# Designing an antibody against a DUF1653 protein

The target surface in this tutorial combines a short stretch of helix, neighbouring strands and several loops, mixing hydrophobic side chains with charged and polar ones. It belongs to a DUF1653 domain-containing protein from Pseudomonadaceae, and the binder is an antibody Fv.

Target sequence: MTTLTELAQHIAQLYPLRDKRVGKRYRVVGELAGMTELEELSGEPRYIRTLALRDRQHWDFMQPMS

Starting design: VH: EVQLVQSGAEVKKPGESLKISCKGSGYSSNFYWMGWVRQMPGKGLEWMGDIFMYLVVAYYSEKFKVQVTISADKSISTAYLQWSSLKASDTAMYYCARGDYRLSGAMDYWGQGTLVTVSS VL: DIVMTQTPLSLSVTPGQPASISCRSSQSLVDSDGDNYLHWYLQKPGQSPQLLIYEASKRFEGVPDRFSGSGSGTDFTLKISRVEAEDVGVYYCMQSFTDPLTFGQGTKVEIK

Computed backbone of the complex, before any changes:
Amino acid sequence: MTTLTELAQHIAQLYPLRDKRVGKRYRVVGELAGMTELEELSGEPRYIRTLALRDRQHWDFMQPMS
Amino acid sequence: EVQLVQSGAEVKKPGESLKISCKGSGYSSNFYWMGWVRQMPGKGLEWMGDIFMYLVVAYYSEKFKVQVTISADKSISTAYLQWSSLKASDTAMYYCARGDYRLSGAMDYWGQGTLVTVSS
Amino acid sequence: DIVMTQTPLSLSVTPGQPASISCRSSQSLVDSDGDNYLHWYLQKPGQSPQLLIYEASKRFEGVPDRFSGSGSGTDFTLKISRVEAEDVGVYYCMQSFTDPLTFGQGTKVEIK
């Protein structure tokens, strides 16, 4: 059984991109023509302008340093 | 170990083109920004722009947006800075640096620099 | 653009003495989580810049604990508790809160 802390760390590794306004986590699925497809843990897609990923005040991002 | 290795020094004449490179190694992820920073002789540091290596999308300082092109080949972890027509005022040291979201955009590793000299 | 202002621009220090460098931003660098998007770099003579402090107060890996950062919002300070010969160079603050990324003018630290 995984503790809640261990589960949260595992989710952050698989879905490293966070929308800071709502706290939801995403992974980047792909990019085409200036649009980026994200996937939520539920499998639900989200589409954003690729340039929006630059907004560090609304998006943060967790990935292992190694 | 993380390393950023830049292409060698360049001596050019005004009007010539130039493309310099920055190759990263010692890490397995392209999920970072590779930035370019100019340092004119005897001056401070100036951010020119960066490129998100995972998606190969460049962002520019407005000052440099028309003057340079930032590109990358993510298959070899290499970013490029390119001029179509150099000017004497482009004489400077150019650094690449890796920007990391986990450090709130701090540039954690830097290349050794590429000195570009543009003179007649 | 966020203007970053460092003081002093030059500092001459006896080895073993403390040094303090101020960085002031033209607008707040703290986000809703309380994180400050202010970072400190050292450029030693003839070398590339190297990261010392990120998020105002966090030491980067391998940075000696004689380096410390403090401040929040618009006023930030880098302190060196006991300056060593290897600490000479130019110190820069940089903000990553909003584009374009901007650096302070630099503070040159020399040993007497």
């Amino acid at each position: 059984m995984t503790t809640l802390t261990e589960l949260a760390q595992h989710i952050a590794q698989l879905y490293p991109l966070r929308d800071k306004r709502v706290g939801k986590r995403y992974r980047v699925v792909g990019e085409l023509a200036g649009m980026t497809e994200l996937e939520e843990l539920s499998g639900e897609p989200r589409y954003i302008r690729t340039l929006a990923l630059r907004d560090r005040q609304h998006w943060d991002f967790m990935q292992p340093m190694s | 170990e993380v390393q950023l290795v830049q292409s060698g020094a360049e001596v050019k004449k005004p009007g010539e083109s130039l493309k310099i490179s920055c190759k990263g190694s010692g890490y397995s992820s392209n999920f970072y920004w590779m930035g370019w920073v100019r340092q004119m002789p005897g001056k401070g540091l100036e951010w020119m722009g960066d490129i998100f290596m995972y998606l190969v999308v460049a962002y520019y300082s407005e000052k440099f947006k028309v003057q340079v092109t930032i590109s990358a080949d993510k298959s070899i972890s290499t970013a490029y800075l390119q001029w179509s027509s150099l000017k004497a005022s482009d004489t400077a040291m150019y650094y690449c640096a890796r920007g990391d979201y986990r450090l709130s955009g701090a540039m954690d590793y830097w290349g050794q620099g590429t000195l570009v000299t543009v003179s007649s | 653009d966020i203007v970053m202002t460092q003081t002093p621009l030059s500092l001459s220090v006896t080895p073993g003495q403390p040094a303090s460098i101020s960085c002031r931003s033209s607008q707040s660098l703290v986000d809703s989580d309380g994180d400050n998007y202010l970072h400190w770099y050292l450029q030693k003579p003839g070398q590339s810049p190297q990261l010392l402090i990120y998020e105002a107060s966090k030491r980067f890996e391998g940075v000696p604990d004689r380096f410390s950062g403090s401040g929040s919002g618009t006023d930030f300070t880098l302190k060196i508790s006991r300056v060593e010969a290897e600490d000479v160079g130019v110190y820069y603050c940089m903000q990553s809160f909003t584009d374009p990324l901007t650096f302070g003018q630099g503070t040159k630290v020399e040993i007497k």

All structures and binding effects here are computed, and only experiments could confirm them. Numbering runs sequentially along each chain. Each variant is built on and compared with the parent sequence, the best design so far.

## Heavy-chain CDR3 and light-chain CDR3

The starting design cannot be placed reliably on the target, so its contacts are unknown. Is the heavy-chain S104G variant expected to bind worse?

Prediction: No, about equally. Removing the serine side chain leaves the placement unresolved, and the parent sequence stays.

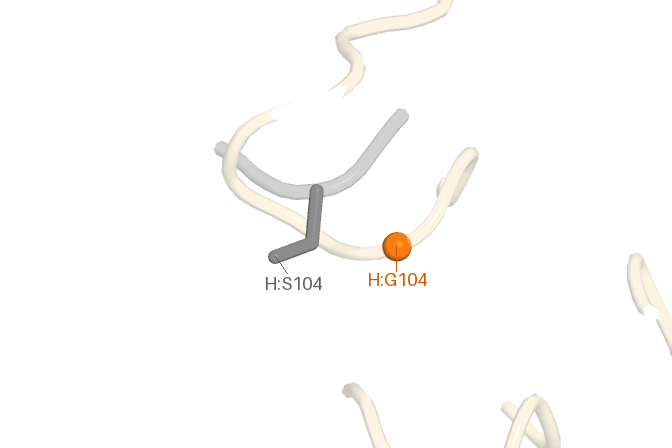
Heavy-chain S104G, with the old side chain gray and the new residue orange; target residues, blue in close-ups, are too distant to appear. Throughout, dashed lines are the polar contacts of just the one model drawn; the text follows the consensus of the predictions, so the two can differ.

Will light-chain D99Q, which swaps a negative charge for a neutral amide, let the modelled binder engage the target more strongly?

Prediction: No, less strongly. The charge may matter, but there is no dependable complex to show why, and the edit is dropped.

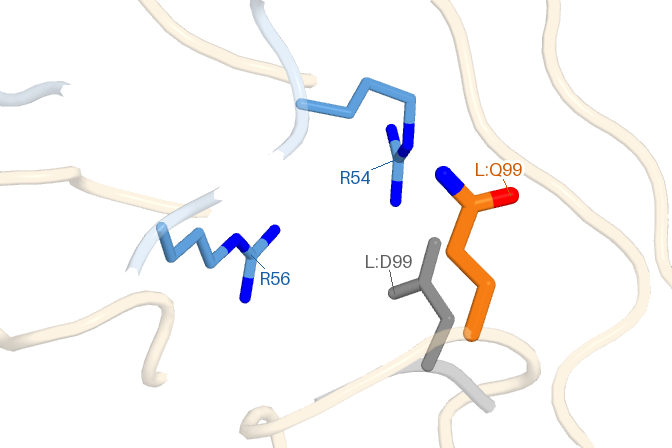
Light-chain D99Q beside target R54 and R56.

## Heavy-chain CDR2 and light-chain CDR3

True or false: with heavy-chain Y59K/light-chain D99S, the binder is no longer predicted to bind as well as the parent sequence.

Prediction: True, it binds less well. Contacts remain unknown and neither edit can be blamed alone, so both are discarded.

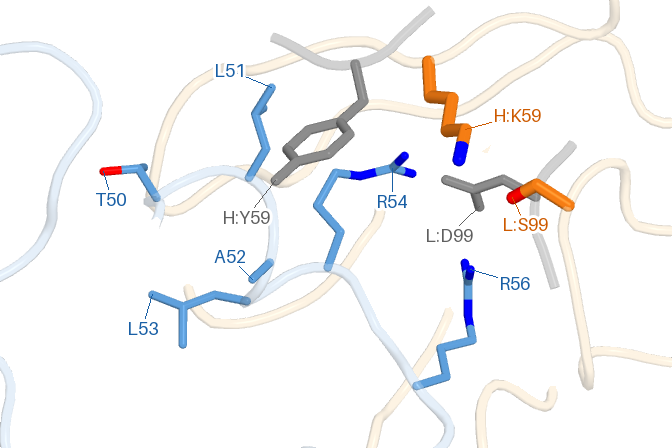
Heavy-chain Y59K/light-chain D99S with target T50 to R54 and R56.

How should heavy-chain Y59F, which removes only the ring's hydroxyl, rank against the parent sequence?

Prediction: Above it, and the edit is kept. A well-defined complex appears, with heavy-chain F59 against T50, L51 and R54 of the target helix. This patch probably suits a nonpolar ring better than a side chain with a polar tip.

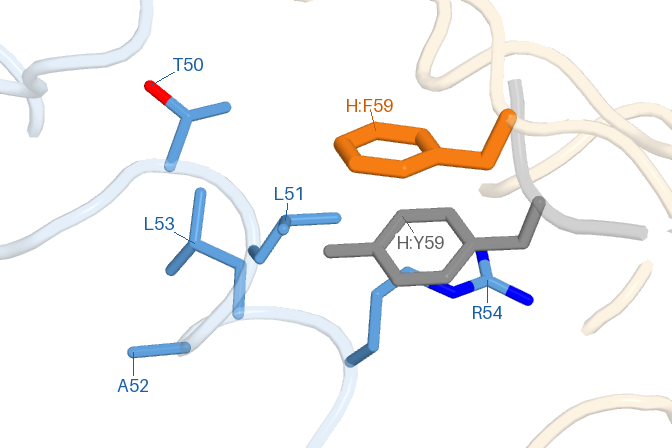
Heavy-chain Y59F beside target T50 to R54.

## Along heavy-chain CDR3

Heavy-chain G99 makes no stable target contact, while heavy-chain R102 lies against target F61 and Q63. Is the G99I/R102S variant expected to bind worse?

Prediction: No, better, and both edits carry forward. The serine's backbone hydrogen-bonds to that of target F61. Heavy-chain F31 reaches target P64 and heavy-chain Y101 bonds to target R56, although light-chain F97 loses its backbone bond to target Q57. A smaller residue may let the loop approach more closely, but the isoleucine could also contribute.

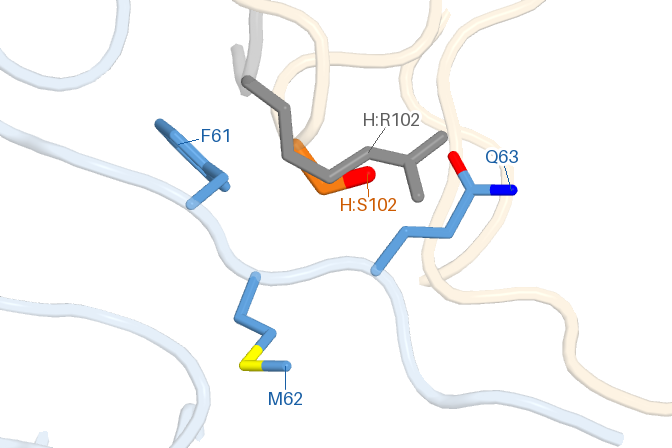
Heavy-chain R102S with target F61, M62 and Q63.

Heavy-chain Y101 touches target R56 and F61, hydrogen-bonding to the former. Will Y101R let the modelled binder engage more strongly?

Prediction: Yes, more strongly, so it joins the parent sequence. The arginine still touches target F61 and bonds to the target backbone at L53 and W59. Its several hydrogen-bond donors seem to outweigh the cost of approaching the positive target R56.

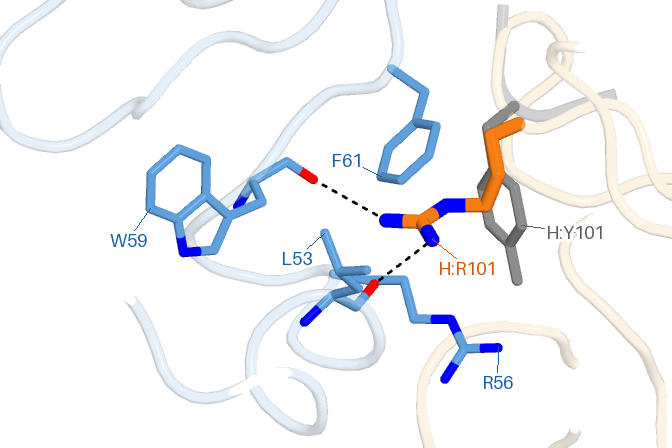
Heavy-chain Y101R among target L53, R56, W59 and F61.

Heavy-chain M107 has no lasting contact with the target. Where should M107L rank against the parent sequence?

Prediction: Above it, and it is retained. Leucine makes no lasting contact either, but heavy-chain Y27 and Y32 now meet target P64, and heavy-chain S28 pairs backbones with target M65. Two like-charge encounters disappear: heavy-chain R101 with target R56, and light-chain D33 with target D60. The benefit is presumably indirect, through repositioned loops.

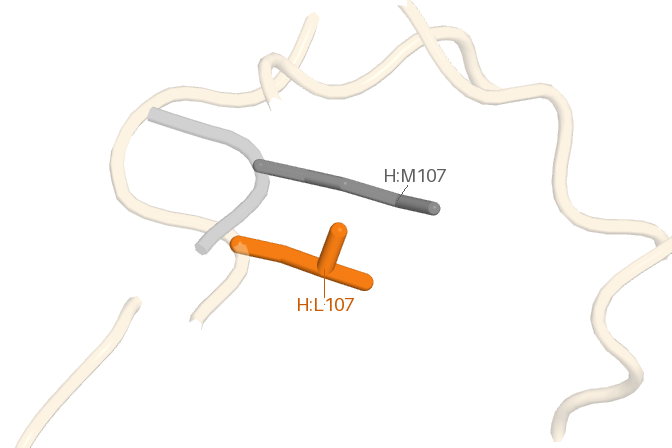
Heavy-chain M107L, with no target residue near enough to draw.

## Around the target's loops and helix

Light-chain D31 rests against target Q57. Is the D31L variant expected to bind worse?

Prediction: Yes, far worse, and it is set aside. Leucine still touches target Q57, but light-chain F97 loses a backbone bond to that residue, present again in the parent sequence. Despite some new contacts elsewhere, heavy-chain Y27 and S28 give up their links to target P64 and M65. A hydrophobic group at this polar spot may shift the whole fit.

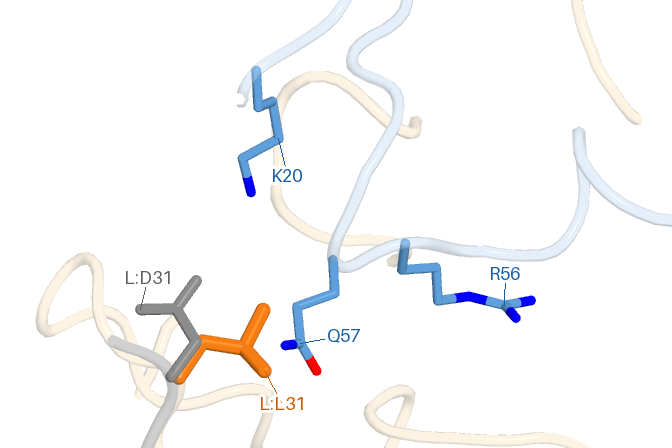
Light-chain D31L with target K20, R56 and Q57.

Heavy-chain S102 now only grazes target F61 and Q63. True or false: with S102K, predicted binding falls short of the parent sequence's.

Prediction: True, by a wide margin, so serine stays. Lysine reaches target M62 and heavy-chain D100 bonds to target Q63, but heavy-chain S28 loses its backbone pairing with target M65. Together with the earlier arginine, this suggests that long, positive side chains fit poorly here.

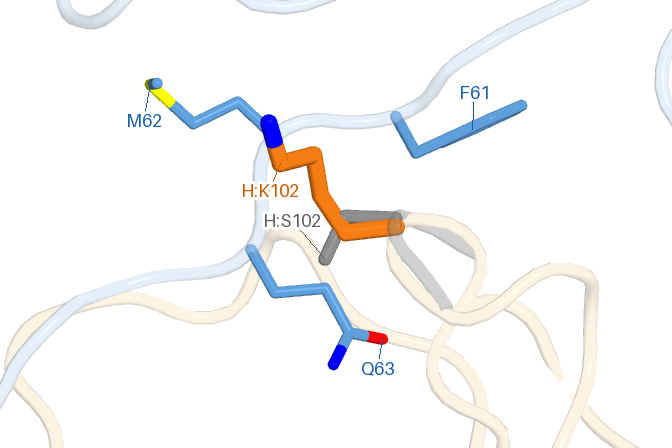
Heavy-chain S102K with target F61, M62 and Q63.

Light-chain D99 forms salt bridges with target R54 and R56. How should D99P rank against the parent sequence?

Prediction: Far below it, and the edit is rejected. The binder no longer has a reliable placement. Proline may distort the loop, but the glutamine and serine variants also lacked the charge and fell behind, which points to the salt bridges.

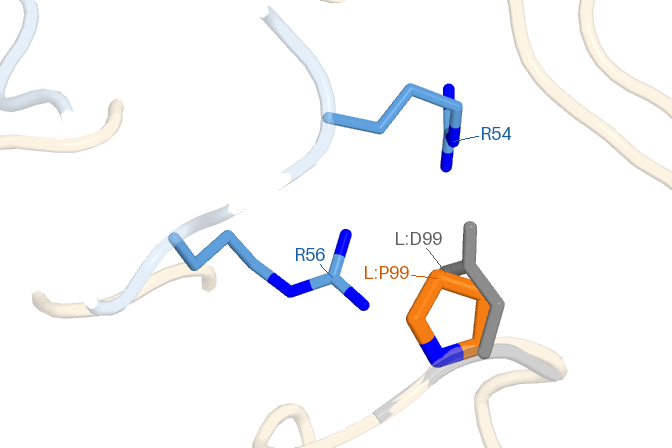
Light-chain D99P, overlaid on the parent sequence's pose, with target R54 and R56.

## The base of heavy-chain CDR3

Heavy-chain R98 just brushes target Q63 and P64. Is the R98T variant expected to bind worse?

Prediction: No, better, and it becomes the parent sequence. Threonine has no stable target contact, yet heavy-chain Y27 now touches and hydrogen-bonds to target Q63, and heavy-chain S28 settles against target M65. Heavy-chain Y54 loses a bond to the backbone of target V28. Removing the bulky arginine may give heavy-chain CDR1 room to close in.

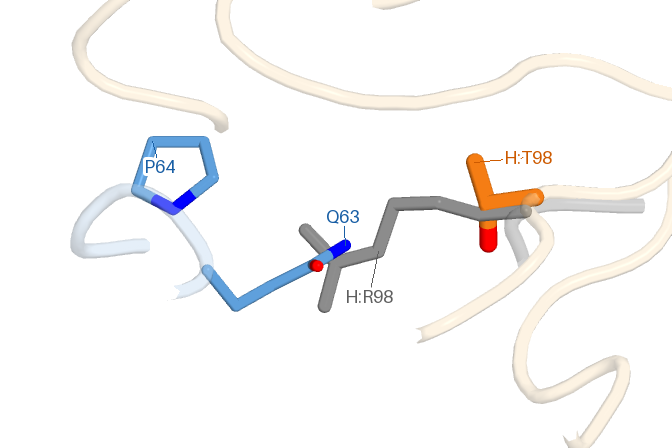
Heavy-chain R98T near target Q63 and P64.

Heavy-chain D100 sits against target Q63. Will D100P let the modelled binder engage more strongly?

Prediction: No, much less strongly, so aspartate remains. Proline loses that contact, and heavy-chain Y27 leaves target Q63 and P64. New contacts from heavy-chain CDR2 apparently cannot compensate. Proline's constrained backbone may disturb how the loops sit together.

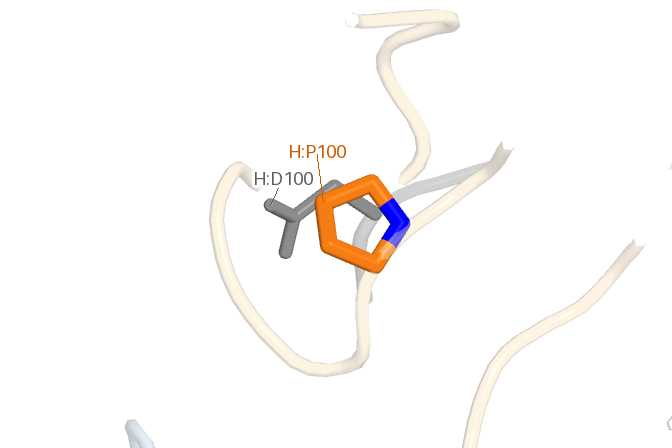
Heavy-chain D100P, with the parent binder overlaid on the variant's pose and no target residue near enough to draw.

## Heavy-chain CDR1 and both CDR3 loops

Heavy-chain F31 contacts target P16, V28 and F61. True or false: with F31L, the binder is no longer predicted to bind as well.

Prediction: True, it binds far less well, and the edit is dropped. Leucine keeps target P16 and F61 but misses V28. Heavy-chain W33 loses target F61 and heavy-chain R101 loses its bond to the backbone of target D55, though heavy-chain S102 regains its backbone pairing. The broad ring seems necessary to span this hydrophobic patch.

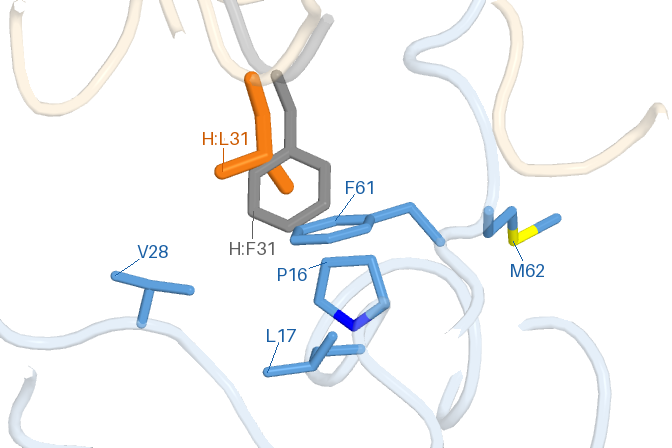
Heavy-chain F31L among target P16, L17, V28, F61 and M62.

Light-chain S96 hydrogen-bonds through its backbone to target R56. Where should S96Q rank against the parent sequence?

Prediction: Level with it, so the parent sequence stands. Glutamine adds another bond to target R56, and heavy-chain Y27 reaches target S66. However, heavy-chain R101 loses its bond to target D55 and light-chain Y37 leaves target Q57, so the changes plausibly cancel.

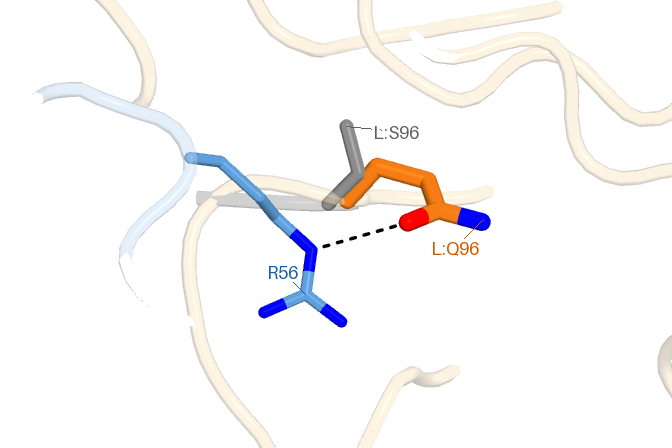
Light-chain S96Q beside target R56.

Heavy-chain W33 lies across target L53, R54 and F61. Is the W33N variant expected to bind worse?

Prediction: Yes, much worse, and tryptophan stays. Asparagine hardly reaches target R54 and F61. Heavy-chain R101 loses its bond to target D55, while heavy-chain Y54 regains one to target V28. A small amide probably cannot replace the indole's wide packing surface.

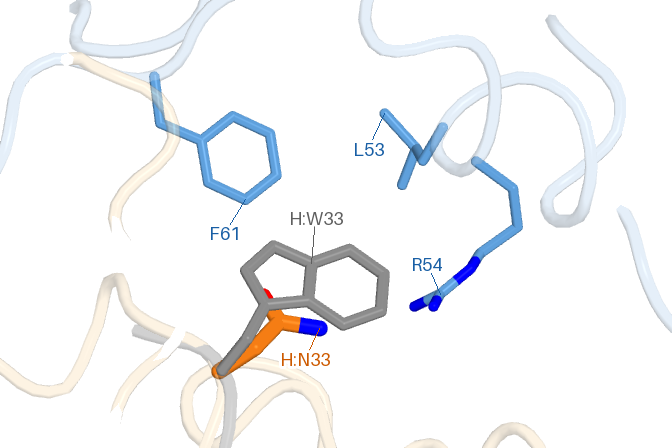
Heavy-chain W33N with target L53, R54 and F61.

Heavy-chain Y32 rests on target P64, and heavy-chain S104 skims target R56. Will Y32L/S104W let the modelled binder engage more strongly?

Prediction: No, far less strongly, and neither edit is kept. Leucine still meets target P64, tryptophan finds no stable target contact, and heavy-chain Y27 loses target Q63. Either the missing ring or the added bulk could be responsible.

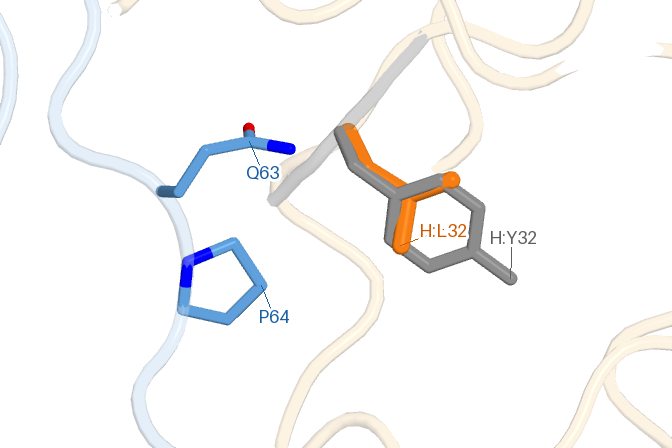
Heavy-chain Y32L near target Q63 and P64.

## The whole interface

The best design carries heavy-chain Y59F/R98T/G99I/Y101R/R102S/M107L with an unchanged light chain. It has a confidently modelled interface and is predicted to bind far better than the start.

Final sequence: VH: EVQLVQSGAEVKKPGESLKISCKGSGYSSNFYWMGWVRQMPGKGLEWMGDIFMYLVVAFYSEKFKVQVTISADKSISTAYLQWSSLKASDTAMYYCATIDRSLSGALDYWGQGTLVTVSS VL: DIVMTQTPLSLSVTPGQPASISCRSSQSLVDSDGDNYLHWYLQKPGQSPQLLIYEASKRFEGVPDRFSGSGSGTDFTLKISRVEAEDVGVYYCMQSFTDPLTFGQGTKVEIK

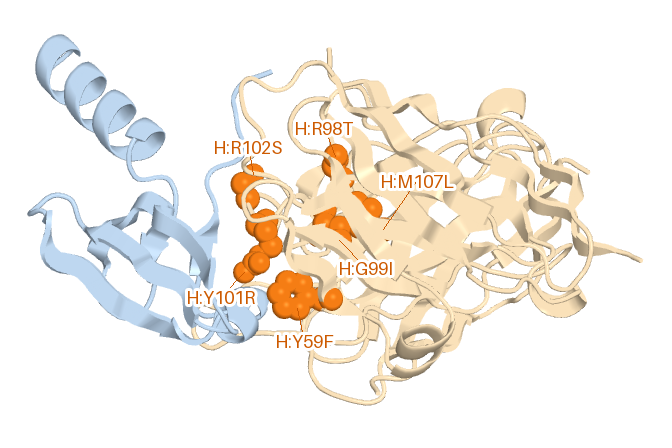
The final complex, with the target pale blue, the binder pale orange and side chains that differ from the start as orange spheres.

The predictions favor aromatic rings over the target's nonpolar surfaces: heavy-chain F31 on target P16, V28 and F61, heavy-chain W33 on target L53, R54 and F61, and heavy-chain F59 on the helix. They also favor negative charge opposite the target's arginines, where light-chain D99 pairs with target R54 and R56, joined at R54 by the untested heavy-chain D50. Heavy-chain R101 supplies hydrogen bonds to the target backbone, while heavy-chain D100 and light-chain D31 offer polar contacts to target Q63 and Q57, respectively.

In supporting roles, the predictions prefer compact residues at heavy-chain 98 and 102 and leucine at heavy-chain 107, which appear to let heavy-chain Y27, S28 and Y32 hold target Q63 to M65. They argue against shrinking the rings at heavy-chain 31 and 33, neutralizing light-chain 99, or placing leucine at light-chain 31, proline at heavy-chain 100 or lysine at heavy-chain 102.